Target, large ribosomal subunit protein uL22 from candidate division TA06 bacterium (possibly one domain of it): MVTMSEKRTAKAMTKNAKLSAKKGKRIASMIRGMDAFTAINTLKFMKNAGSEYIRKTIESAVSNLSNLNDGHETDLKNVIVKDLIVQQGPTIKRLRPGPMGRASIIRKRKGHIKVTVEEIIEGG

Starting binder, a nanobody numbered sequentially along the chain shown: QVQLQESGGGLVQPGGSLRLSCAASGTDYKLKNNGWYRQAPGKERELVASILAESFTPYAESVEGRFTISRDNVKNTLYLQMNSLKPEDTAMYYCRDFKYRSWGQGTQVTVSS

This is the structural model for those sequences.
């Protein structure tokens, strides 16, 4: 049965990831359009916390796609990262103890990661 | 219409080196985001190395420090320099453009005593 495009796509989001919007958008531009297998492995090879948030969001979207297929395992090579968006989230302020009883304010930038994946037909 | 052709495989001893080539052709096609994959007998195809954007080159842990991916934009050719080869590197090697679903025929690399 041929399903409508909405039924062949799935989304996932990670809010407040420890990832700056600038760094996240750069990673997103390199990953967008890849099949999920290549995207997930490439992000693993980058070996940083920001890319791990993106990888986990992609994996969540693929899991959601599998749920639409009645839980049948989805071959990652048959799934495209159709869209990958990183937006600026809140800046989290933290106090860091300093010498002589003073504290400094540390600003922790966060990002929102939105992923859309789409099932494709593997040609070989 | 992207066509990729791998070459440079062969039989080498452990510790040896090989350089794989991937010649790309097609109407107005240029290498950009590409990678090398490999598949050993009875195993799933795996990603070995990627080259992205500004020559950012992530590697699988099993090959990091031994393999180097590169791109020659004039020849429109992707390379994989493989040093310190191990029997575990024995596989059919494939190149691919991450935007396209096409695969080449592959080139066999065999590392044995």
């Amino acid at each position: 049965m041929v399903t409508m495009s909405e039924k062949r796509t799935a989304k996932a989001m990670t809010k407040n990831a420890k990832l700056s919007a600038k760094k996240g958008k750069r990673i997103a531009s390199m990953i967008r359009g890849m099949d999920a297998f290549t995207a997930i492995n490439t992000l693993k090879f980058m070996k940083n916390a920001g890319s791990e948030y993106i990888r986990k969001t992609i994996e969540s979207a693929v899991s959601n796609l599998s749920n639409l297929n009645d839980g049948h395992e989805t071959d990652l090579k048959n799934v495209i990262v159709k869209d990958l968006i990183v937006q600026q989230g809140p800046t989290i302020k933290r106090l860091r103890p300093g010498p002589m009883g003073r504290a400094s304010i540390i600003r922790k930038r966060k990002g929102h990661i939105k992923v859309t994946v789409e099932e494709i037909i593997e040609g070989g | 219409q992207v066509q990729l052709q791998e070459s440079g495989g062969g039989l080498v001893q452990p510790g040896g080196s090989l350089r794989l080539s991937c010649a790309a052709s097609g109407t107005d096609y240029k290498l950009k985001n590409n990678g090398w994959y490999r598949q050993a007998p009875g195993k799933e195809r795996e990603l070995v190395a990627s080259i992205l954007a500004e020559s950012f080159t992530p590697y699988a842990e099993s090959v990091e420090g031994r393999f180097t991916i590169s791109r020659d934009n004039v020849k429109n050719t992707l390379y994989l320099q493989m040093n310190s080869l191990k029997p575990e590197d024995t596989a059919m090697y494939y190149c691919r453009d991450f935007k396209y679903r096409s695969w080449g025929q592959g080139t066999q690399v065999t590392v044995s005593s």

Every structure and every outcome described here is computed, not measured, so each statement about binding is a prediction.

## Phe98 to Leu

In the baseline, the binder's Phe98, in CDR3, packs against Met34 and Thr38 of the target. The variant puts a smaller, non-aromatic side chain there. Is binding to the target predicted to be diminished in the Phe98 to Leu variant?

Result: No, it is predicted to be undiminished, and no better either. The baseline stays as it is. Leu98 keeps both contacts. Elsewhere, the binder's Lys99 gains a hydrogen bond to the backbone of target Ser29, while binder Ser50 loses its hydrogen bond to target Thr42. Hydrophobic contact seems to matter more here than an aromatic ring.

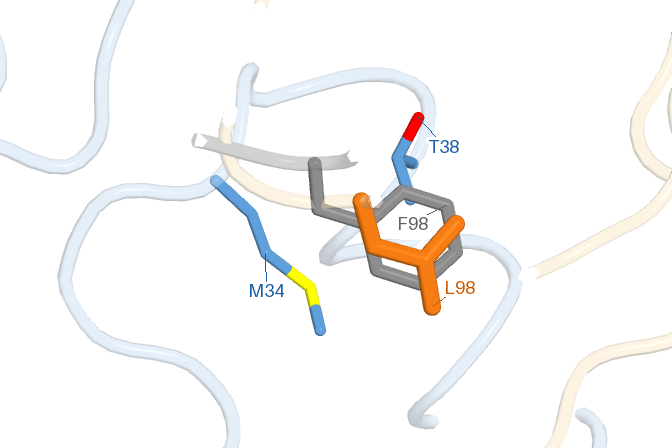
The Phe98 to Leu replacement beside target Met34 and Thr38, with the old side chain in gray, the new one in orange and the target's residues in blue. Only one of the repeated predictions is pictured each time, with dashes for its possible hydrogen bonds; the text goes by what most predictions agree on, which may be fewer bonds.

## Pro58 to Trp with Tyr59 to Leu

Both residues sit in CDR2. The binder's Pro58 packs against target Phe45, and its neighbor Tyr59 only grazes the same residue. Is it correct to say that the variant with Trp58 and Leu59 is predicted to outperform the baseline?

Result: Incorrect; it is predicted to underperform by a wide margin, and neither replacement is kept. The model finds no dependable placement for the variant, so there are no new contacts to read. Tryptophan is far larger than proline and may crowd this spot, but the two replacements cannot be separated.

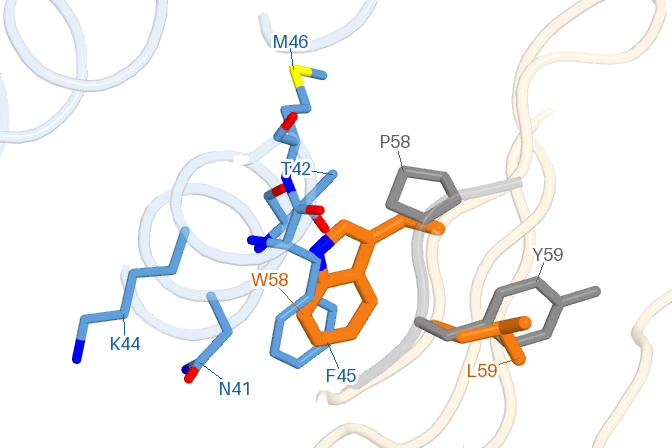
Pro58 to Trp and Tyr59 to Leu, laid onto the earlier design's pose, near target Asn41, Thr42, Lys44, Phe45 and Met46.

## Pro58 to Ser with Tyr59 to Arg

The same two CDR2 positions change again, starting from the same baseline: Pro58 against target Phe45, Tyr59 at its edge. This time the new residues are small and polar at 58, long and positively charged at 59. Is predicted binding lower or higher after this double replacement?

Result: Lower, and by a large amount; the baseline is unchanged. Ser58 still packs against Phe45, and Arg59 still only grazes it. What disappears lies elsewhere: the hydrogen bond from binder Ser50 to target Thr42, and the salt bridge between binder Glu64 and target Lys47. Losing those polar links may contribute to the drop, though which replacement causes it remains open.

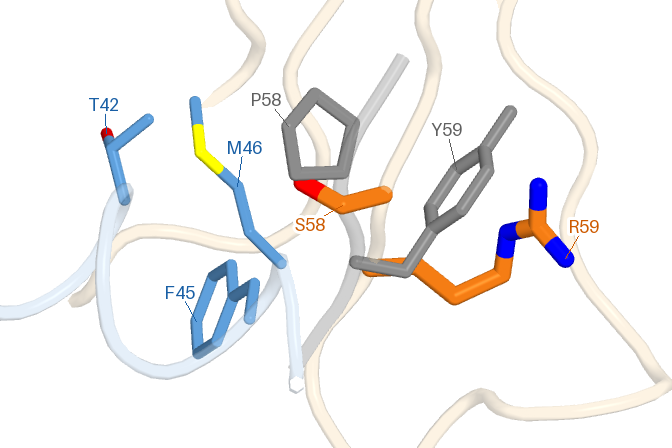
Pro58 to Ser and Tyr59 to Arg near target Thr42, Phe45 and Met46.

## Phe56 to Leu

The binder's Phe56, in CDR2, packs against two target methionines, Met30 and Met46. The variant exchanges the aromatic ring for a smaller aliphatic side chain. Please excuse the basic question, but what does Phe56 to Leu do to predicted affinity for the target?

Result: It raises it, and Leu56 becomes part of the baseline. Leu56 packs against the same two methionines, so the list of contacts does not explain the gain. One possibility is that the smaller side chain fits between them with less crowding.

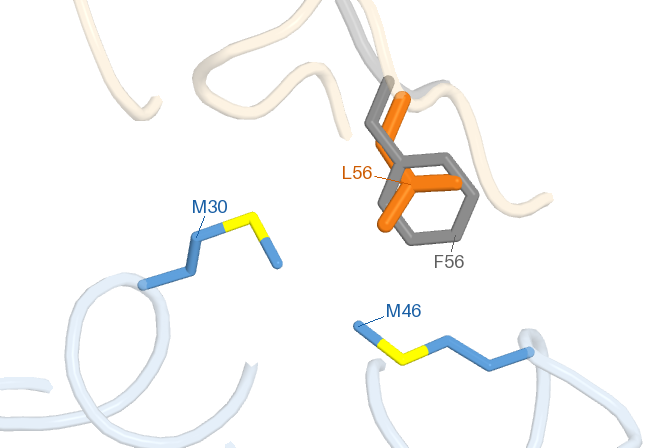
The Phe56 to Leu replacement beside target Met30 and Met46.

## Leu52 to Ile with Arg96 to Asn

The binder's Leu52, in CDR2, packs against target Met30. Its Arg96, in CDR3, forms a salt bridge with target Asp35. The variant gives position 52 a differently branched side chain of the same size, and gives position 96 a neutral one. Does this pair of replacements hurt the binder's predicted binding?

Result: Yes, it hurts predicted binding badly, and the baseline keeps Leu52 and Arg96. The prediction does not settle on a reliable arrangement of the two proteins. Asparagine carries no charge, so it cannot keep the salt bridge with Asp35; that is a plausible part of the loss, but Ile52 may share the blame.

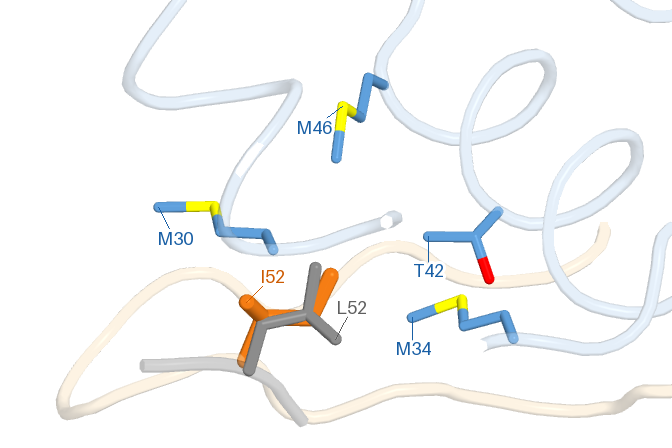
The Leu52 to Ile replacement near target Met30, Met34, Thr42 and Met46.

## Leu52 to Tyr with Tyr59 to Pro

Leu52 again starts out packed against target Met30, and Tyr59 again just grazes target Phe45. Tyrosine brings position 52 an aromatic ring and a hydroxyl group. Is predicted binding diminished in the variant with Tyr52 and Pro59?

Result: Yes, greatly diminished, so neither replacement is carried forward. No trustworthy docked structure emerges. Tyrosine is bulkier and more polar than leucine, which may suit the surroundings of Met30 poorly, but Pro59 changes at the same time.

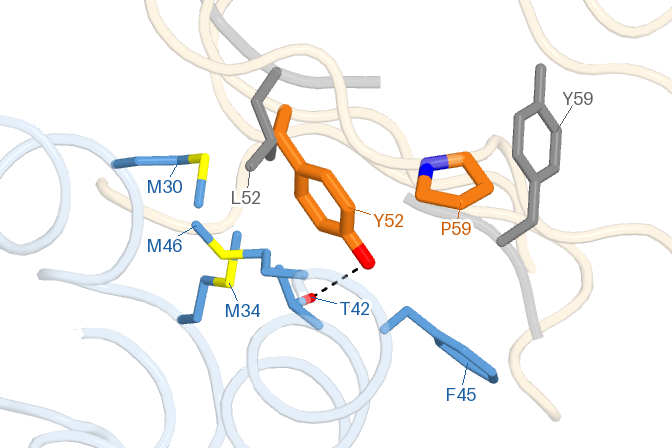
Leu52 to Tyr and Tyr59 to Pro near target Met30, Met34, Thr42, Phe45 and Met46.

## Leu52 to Trp with Tyr59 to Leu

Here position 52, still in contact with target Met30, receives the largest natural side chain, while the lightly placed Tyr59 by target Phe45 becomes leucine. Is it correct to say that this variant is predicted to outperform the baseline?

Result: Incorrect; it is predicted to fall far short, and the baseline stands. Once more the model cannot place the binder with any certainty. The sheer size of tryptophan is a likely problem at position 52, although Leu59 cannot be cleared.

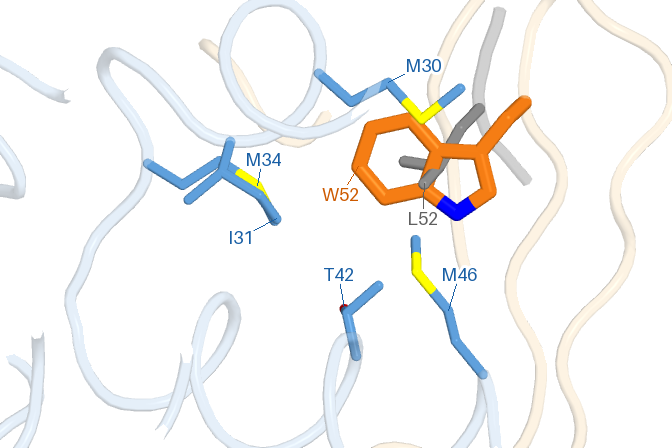
The Leu52 to Trp replacement near target Met30, Ile31, Met34, Thr42 and Met46.

## Pro58 to Ile with Arg101 to Tyr

In the current baseline, binder Pro58 packs against target Phe45 and Met46, and binder Arg101, in CDR3, packs against target Ile120. The variant places a hydrophobic, branched residue at 58 and an aromatic one at 101. Is predicted binding lower or higher after these replacements?

Result: Lower, by a large amount, and both old residues stay. The variant's position on the target is left unresolved. Isoleucine is hydrophobic, as proline is, so lost greasiness at position 58 does not account for the result, and the contacts offer no other cause.

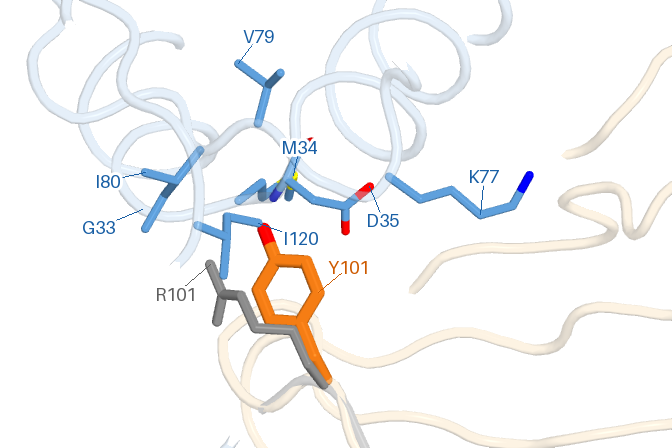
The Arg101 to Tyr replacement, laid onto the earlier design's pose, near target Gly33, Met34, Asp35, Lys77, Val79, Ile80 and Ile120.

## Ser50 to Tyr with Arg101 to Ala

The binder's Ser50, in CDR2, makes a hydrogen bond to target Thr42, and Arg101 packs against target Ile120. The variant puts a large ring at position 50 and cuts position 101 back to a single methyl group. Please excuse the basic question, but what does this pair do to predicted affinity?

Result: It reduces it severely, and the baseline does not move. The predicted complex is too uncertain to supply contacts. Tyrosine is much larger than serine and may not fit beside Thr42, but shortening Arg101 could matter as well.

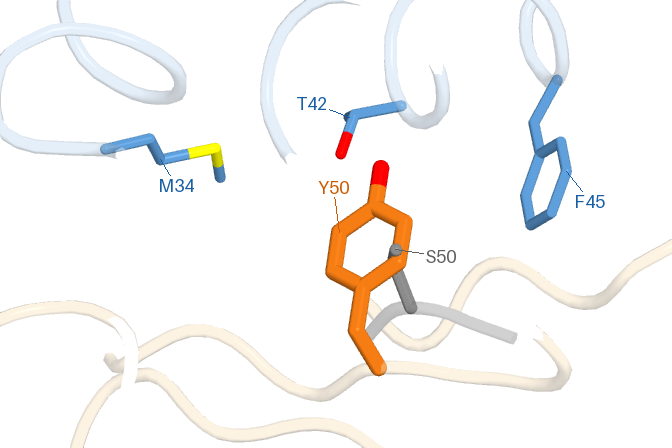
The Ser50 to Tyr replacement near target Met34, Thr42 and Phe45.

## Ala53 to Phe with Arg101 to Trp

The binder's Ala53, in CDR2, packs lightly for its size against target Met30, and Arg101 packs against target Ile120. Both positions now receive large aromatic side chains. Does this pair hurt the binder's predicted binding?

Result: Yes, it hurts predicted binding, though not as drastically as the variants that have no clear pose. Neither replacement is kept. Phe53 still packs against Met30, and Trp101 touches more than Arg101 did: target Asp35, Lys77, Ile80 and Ile120. The contacts therefore do not explain the loss; they show that a wider footprint need not mean a better prediction.

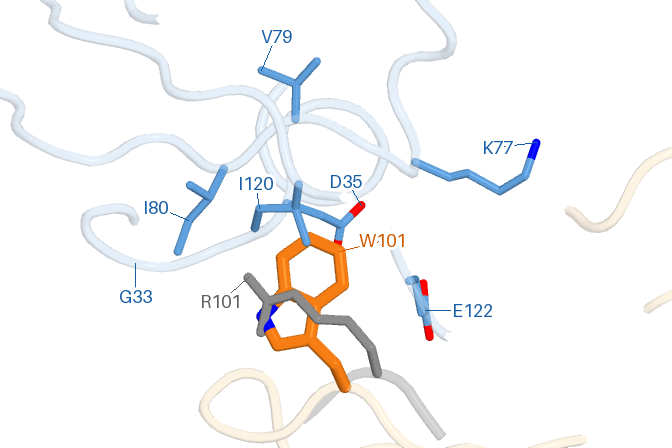
The Arg101 to Trp replacement near target Gly33, Asp35, Lys77, Val79, Ile80, Ile120 and Glu122.

## Ser50 to Thr with Glu54 to Asn

Ser50 holds its hydrogen bond to target Thr42, while Glu54, also in CDR2, scarcely reaches target Arg26. The variant adds one methyl group at position 50 and removes the negative charge at 54. Is predicted binding diminished?

Result: Yes, diminished, and the baseline keeps both residues. Thr50 now packs against Thr42 without the hydrogen bond, and Asn54 packs against target Met30. The lost hydrogen bond is a reasonable suspect, but the replacement at 54 is not ruled out.

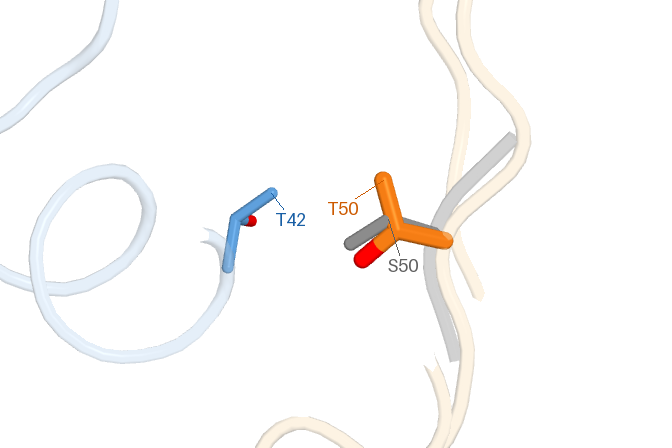
The Ser50 to Thr replacement beside target Thr42.

## Phe98 to Gln

The binder's Phe98 still packs against target Met34 and Thr38. Glutamine replaces its ring with a flexible, polar side chain. Is it correct to say that this variant is predicted to outperform the baseline?

Result: Incorrect; it is predicted to underperform, and Phe98 stays. Gln98 packs against target Gly33 and Met34 but gives up Thr38. Elsewhere, binder Asn33 gains a hydrogen bond to the backbone of target Met30 and packs against Met34, and binder Ser50 packs against Thr42. Those gains evidently do not make up for the lost hydrophobic contact.

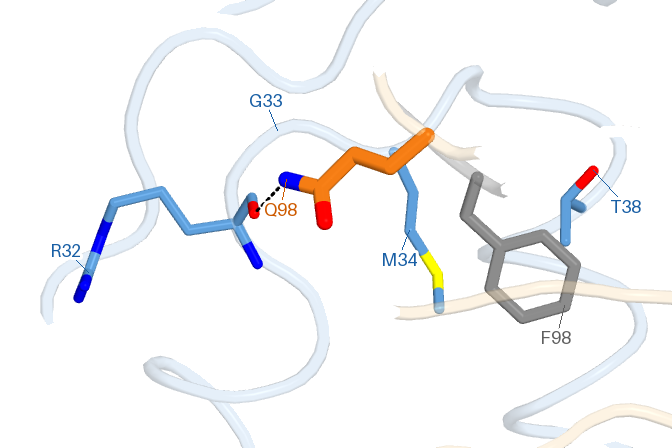
The Phe98 to Gln replacement near target Arg32, Gly33, Met34 and Thr38.

## Asn33 to Val with Phe98 to Gln

The glutamine returns, now with a partner. In the baseline, binder Asn33, in CDR1, only skims target Met30, and Phe98 packs against Met34 and Thr38. Is predicted binding lower or higher after both replacements?

Result: Higher, and Val33 and Gln98 join the baseline. Val33 has no lasting contact with the target. Gln98 packs against Met34 and hydrogen-bonds to both the backbone and the side chain of target Asp35. Binder Asn34 now packs against Met34, Tyr37 against Thr38, and Ser50 against Thr42. Since Gln98 alone lowers the prediction, its benefit appears to depend on Val33, perhaps because a nonpolar residue there no longer competes for polar contacts.

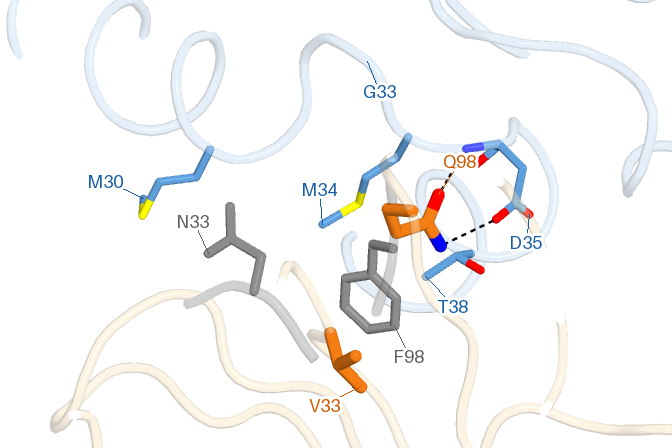
Asn33 to Val and Phe98 to Gln near target Met30, Gly33, Met34, Asp35 and Thr38.

## Lys30 to Ser

The binder's Lys30 lies in CDR1 and has no lasting contact with the target. The variant swaps its long, charged side chain for a short, neutral one. Please excuse the basic question, but what does this do to predicted affinity?

Result: It leaves it alone, and the baseline keeps Lys30. Ser30 has no lasting contact either, so a neutral outcome is what one would expect.

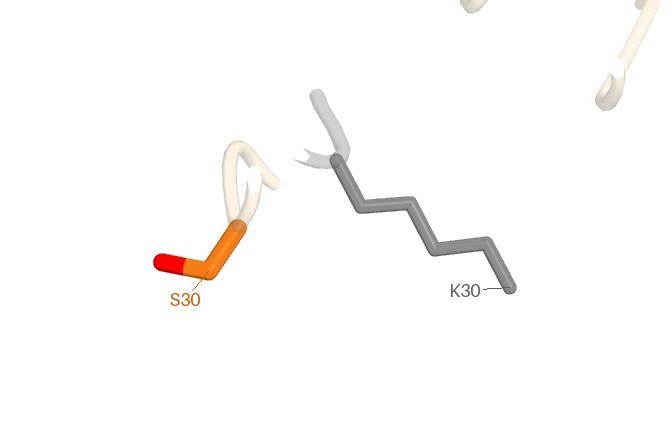
The Lys30 to Ser replacement, with the old binder laid onto the new pose and no target residue close enough to be drawn.

## Tyr59 to Arg with Arg101 to His

Tyr59 only grazes target Phe45, and Arg101 now packs against target Ile80 and Ile120. The variant moves a positive charge into position 59 and puts a smaller ring at 101. Does this pair hurt the binder's predicted binding?

Result: No, it helps, and both replacements enter the baseline. Arg59 still just grazes Phe45. His101 keeps Ile80 but drops Ile120, and binder Arg96 now also packs against target Asp35. The more compact histidine may leave Arg96 better placed, but the two replacements are not tested apart.

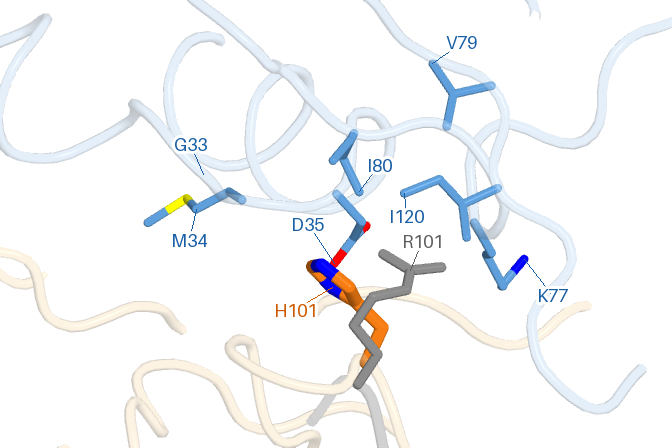
The Arg101 to His replacement near target Gly33, Met34, Asp35, Lys77, Val79, Ile80 and Ile120.

## Leu52 to Arg with Gln98 to Leu

Leu52 now packs against target Met30, Thr42 and Met46. Gln98 packs against Met34 and hydrogen-bonds to Asp35, backbone and side chain alike. The variant puts a charge at position 52 and a purely hydrophobic residue at 98. Is predicted binding diminished?

Result: Yes, greatly diminished, and the baseline holds. The model gives no firm placement. Leucine cannot make the side-chain hydrogen bonds that glutamine makes to Asp35, and a charged arginine is a poor match for methionines; either could be responsible.

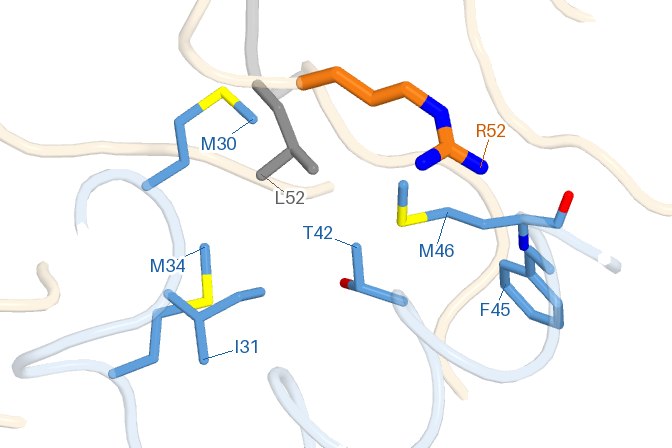
The Leu52 to Arg replacement, laid onto the earlier design's pose, near target Met30, Ile31, Met34, Thr42, Phe45 and Met46.

## Ser50 to Leu with Gln98 to Asn

Ser50 both packs against target Thr42 and hydrogen-bonds to it, and Gln98 keeps its links to Met34 and Asp35. The variant makes position 50 hydrophobic and shortens the side chain at 98 while leaving it polar. Is it correct to say that this variant is predicted to outperform the baseline?

Result: Incorrect; it is predicted to do far worse, and neither replacement is kept. Its pose is too doubtful to interpret. Leucine has no hydroxyl group with which to keep the hydrogen bond to Thr42, which may be part of the cause, alongside the shorter Asn98.

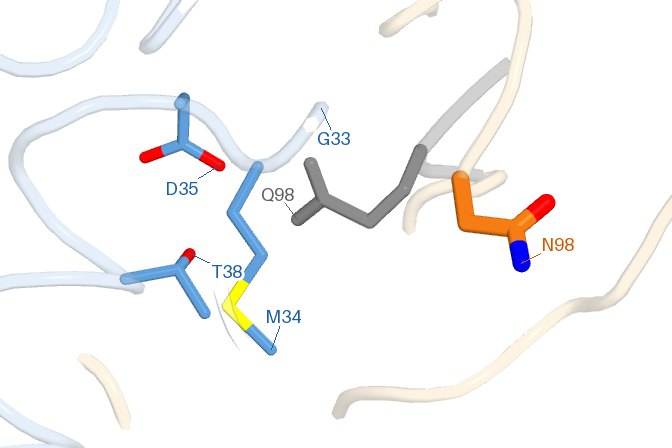
The Gln98 to Asn replacement near target Gly33, Met34, Asp35 and Thr38.

## Which design ranks best overall?

The best design is the last baseline, carrying Val33, Leu56, Gln98, Arg59 and His101. It is predicted to bind far better than the starting nanobody, with a confident computed interface.

Final binder: QVQLQESGGGLVQPGGSLRLSCAASGTDYKLKVNGWYRQAPGKERELVASILAESLTPRAESVEGRFTISRDNVKNTLYLQMNSLKPEDTAMYYCRDQKYHSWGQGTQVTVSS

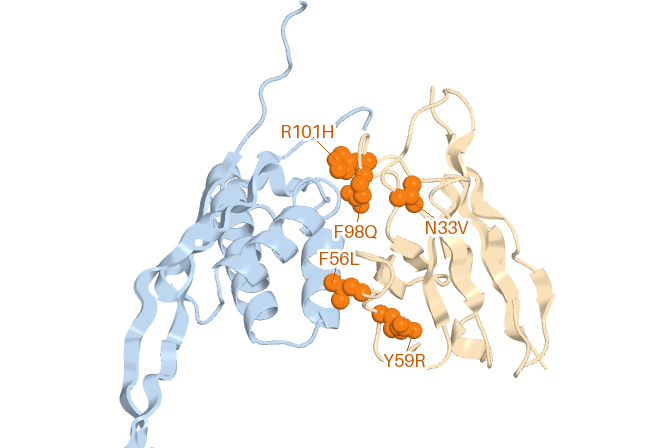
The whole final complex, with the target in pale blue, the binder in pale orange and the side chains that differ from the start shown as orange spheres.

## What does this target want from a binder?

The predictions favor compact hydrophobic residues in CDR2 facing target Met30 and Met46. Leu56 is the clearest case, since it beats phenylalanine in a single replacement. Leu52 is also favored: isoleucine, tyrosine, tryptophan and arginine all accompany large losses there, though always with a second change. Pro58, against Thr42, Phe45 and Met46, follows the same pattern with tryptophan, serine and isoleucine.

Position 50 favors a small residue that can hydrogen-bond to Thr42. Serine does this, while variants with threonine, tyrosine or leucine do worse, again in pairs.

Around target Asp35, the predictions favor a positive charge at 96 and a hydrogen-bonding side chain at 98. Arg96 is tested only once, in a pair. Gln98 helps only alongside Val33; by itself, with Asn33 in place, it lowers the prediction. Position 98 should therefore be chosen together with position 33.

At the edges, His101 against Ile80 and Arg59 near Phe45 belong to one improved pair, so their separate worth is unknown. Arg59 also appears in a losing pair with Ser58. Position 30 looks free to vary.

The framework contributes too, though none of it is tested: Tyr37 meets Phe37 and Thr38, Leu47 meets Asn41 and Phe45, Ala60 meets Phe45, and Glu61 forms a salt bridge with Lys47. Keeping these is the cautious choice.

What the predictions advise against is bulk or charge at position 52, bulk at position 50, and counting contacts as proof of improvement: Trp101 gains several in a variant that still ranks worse.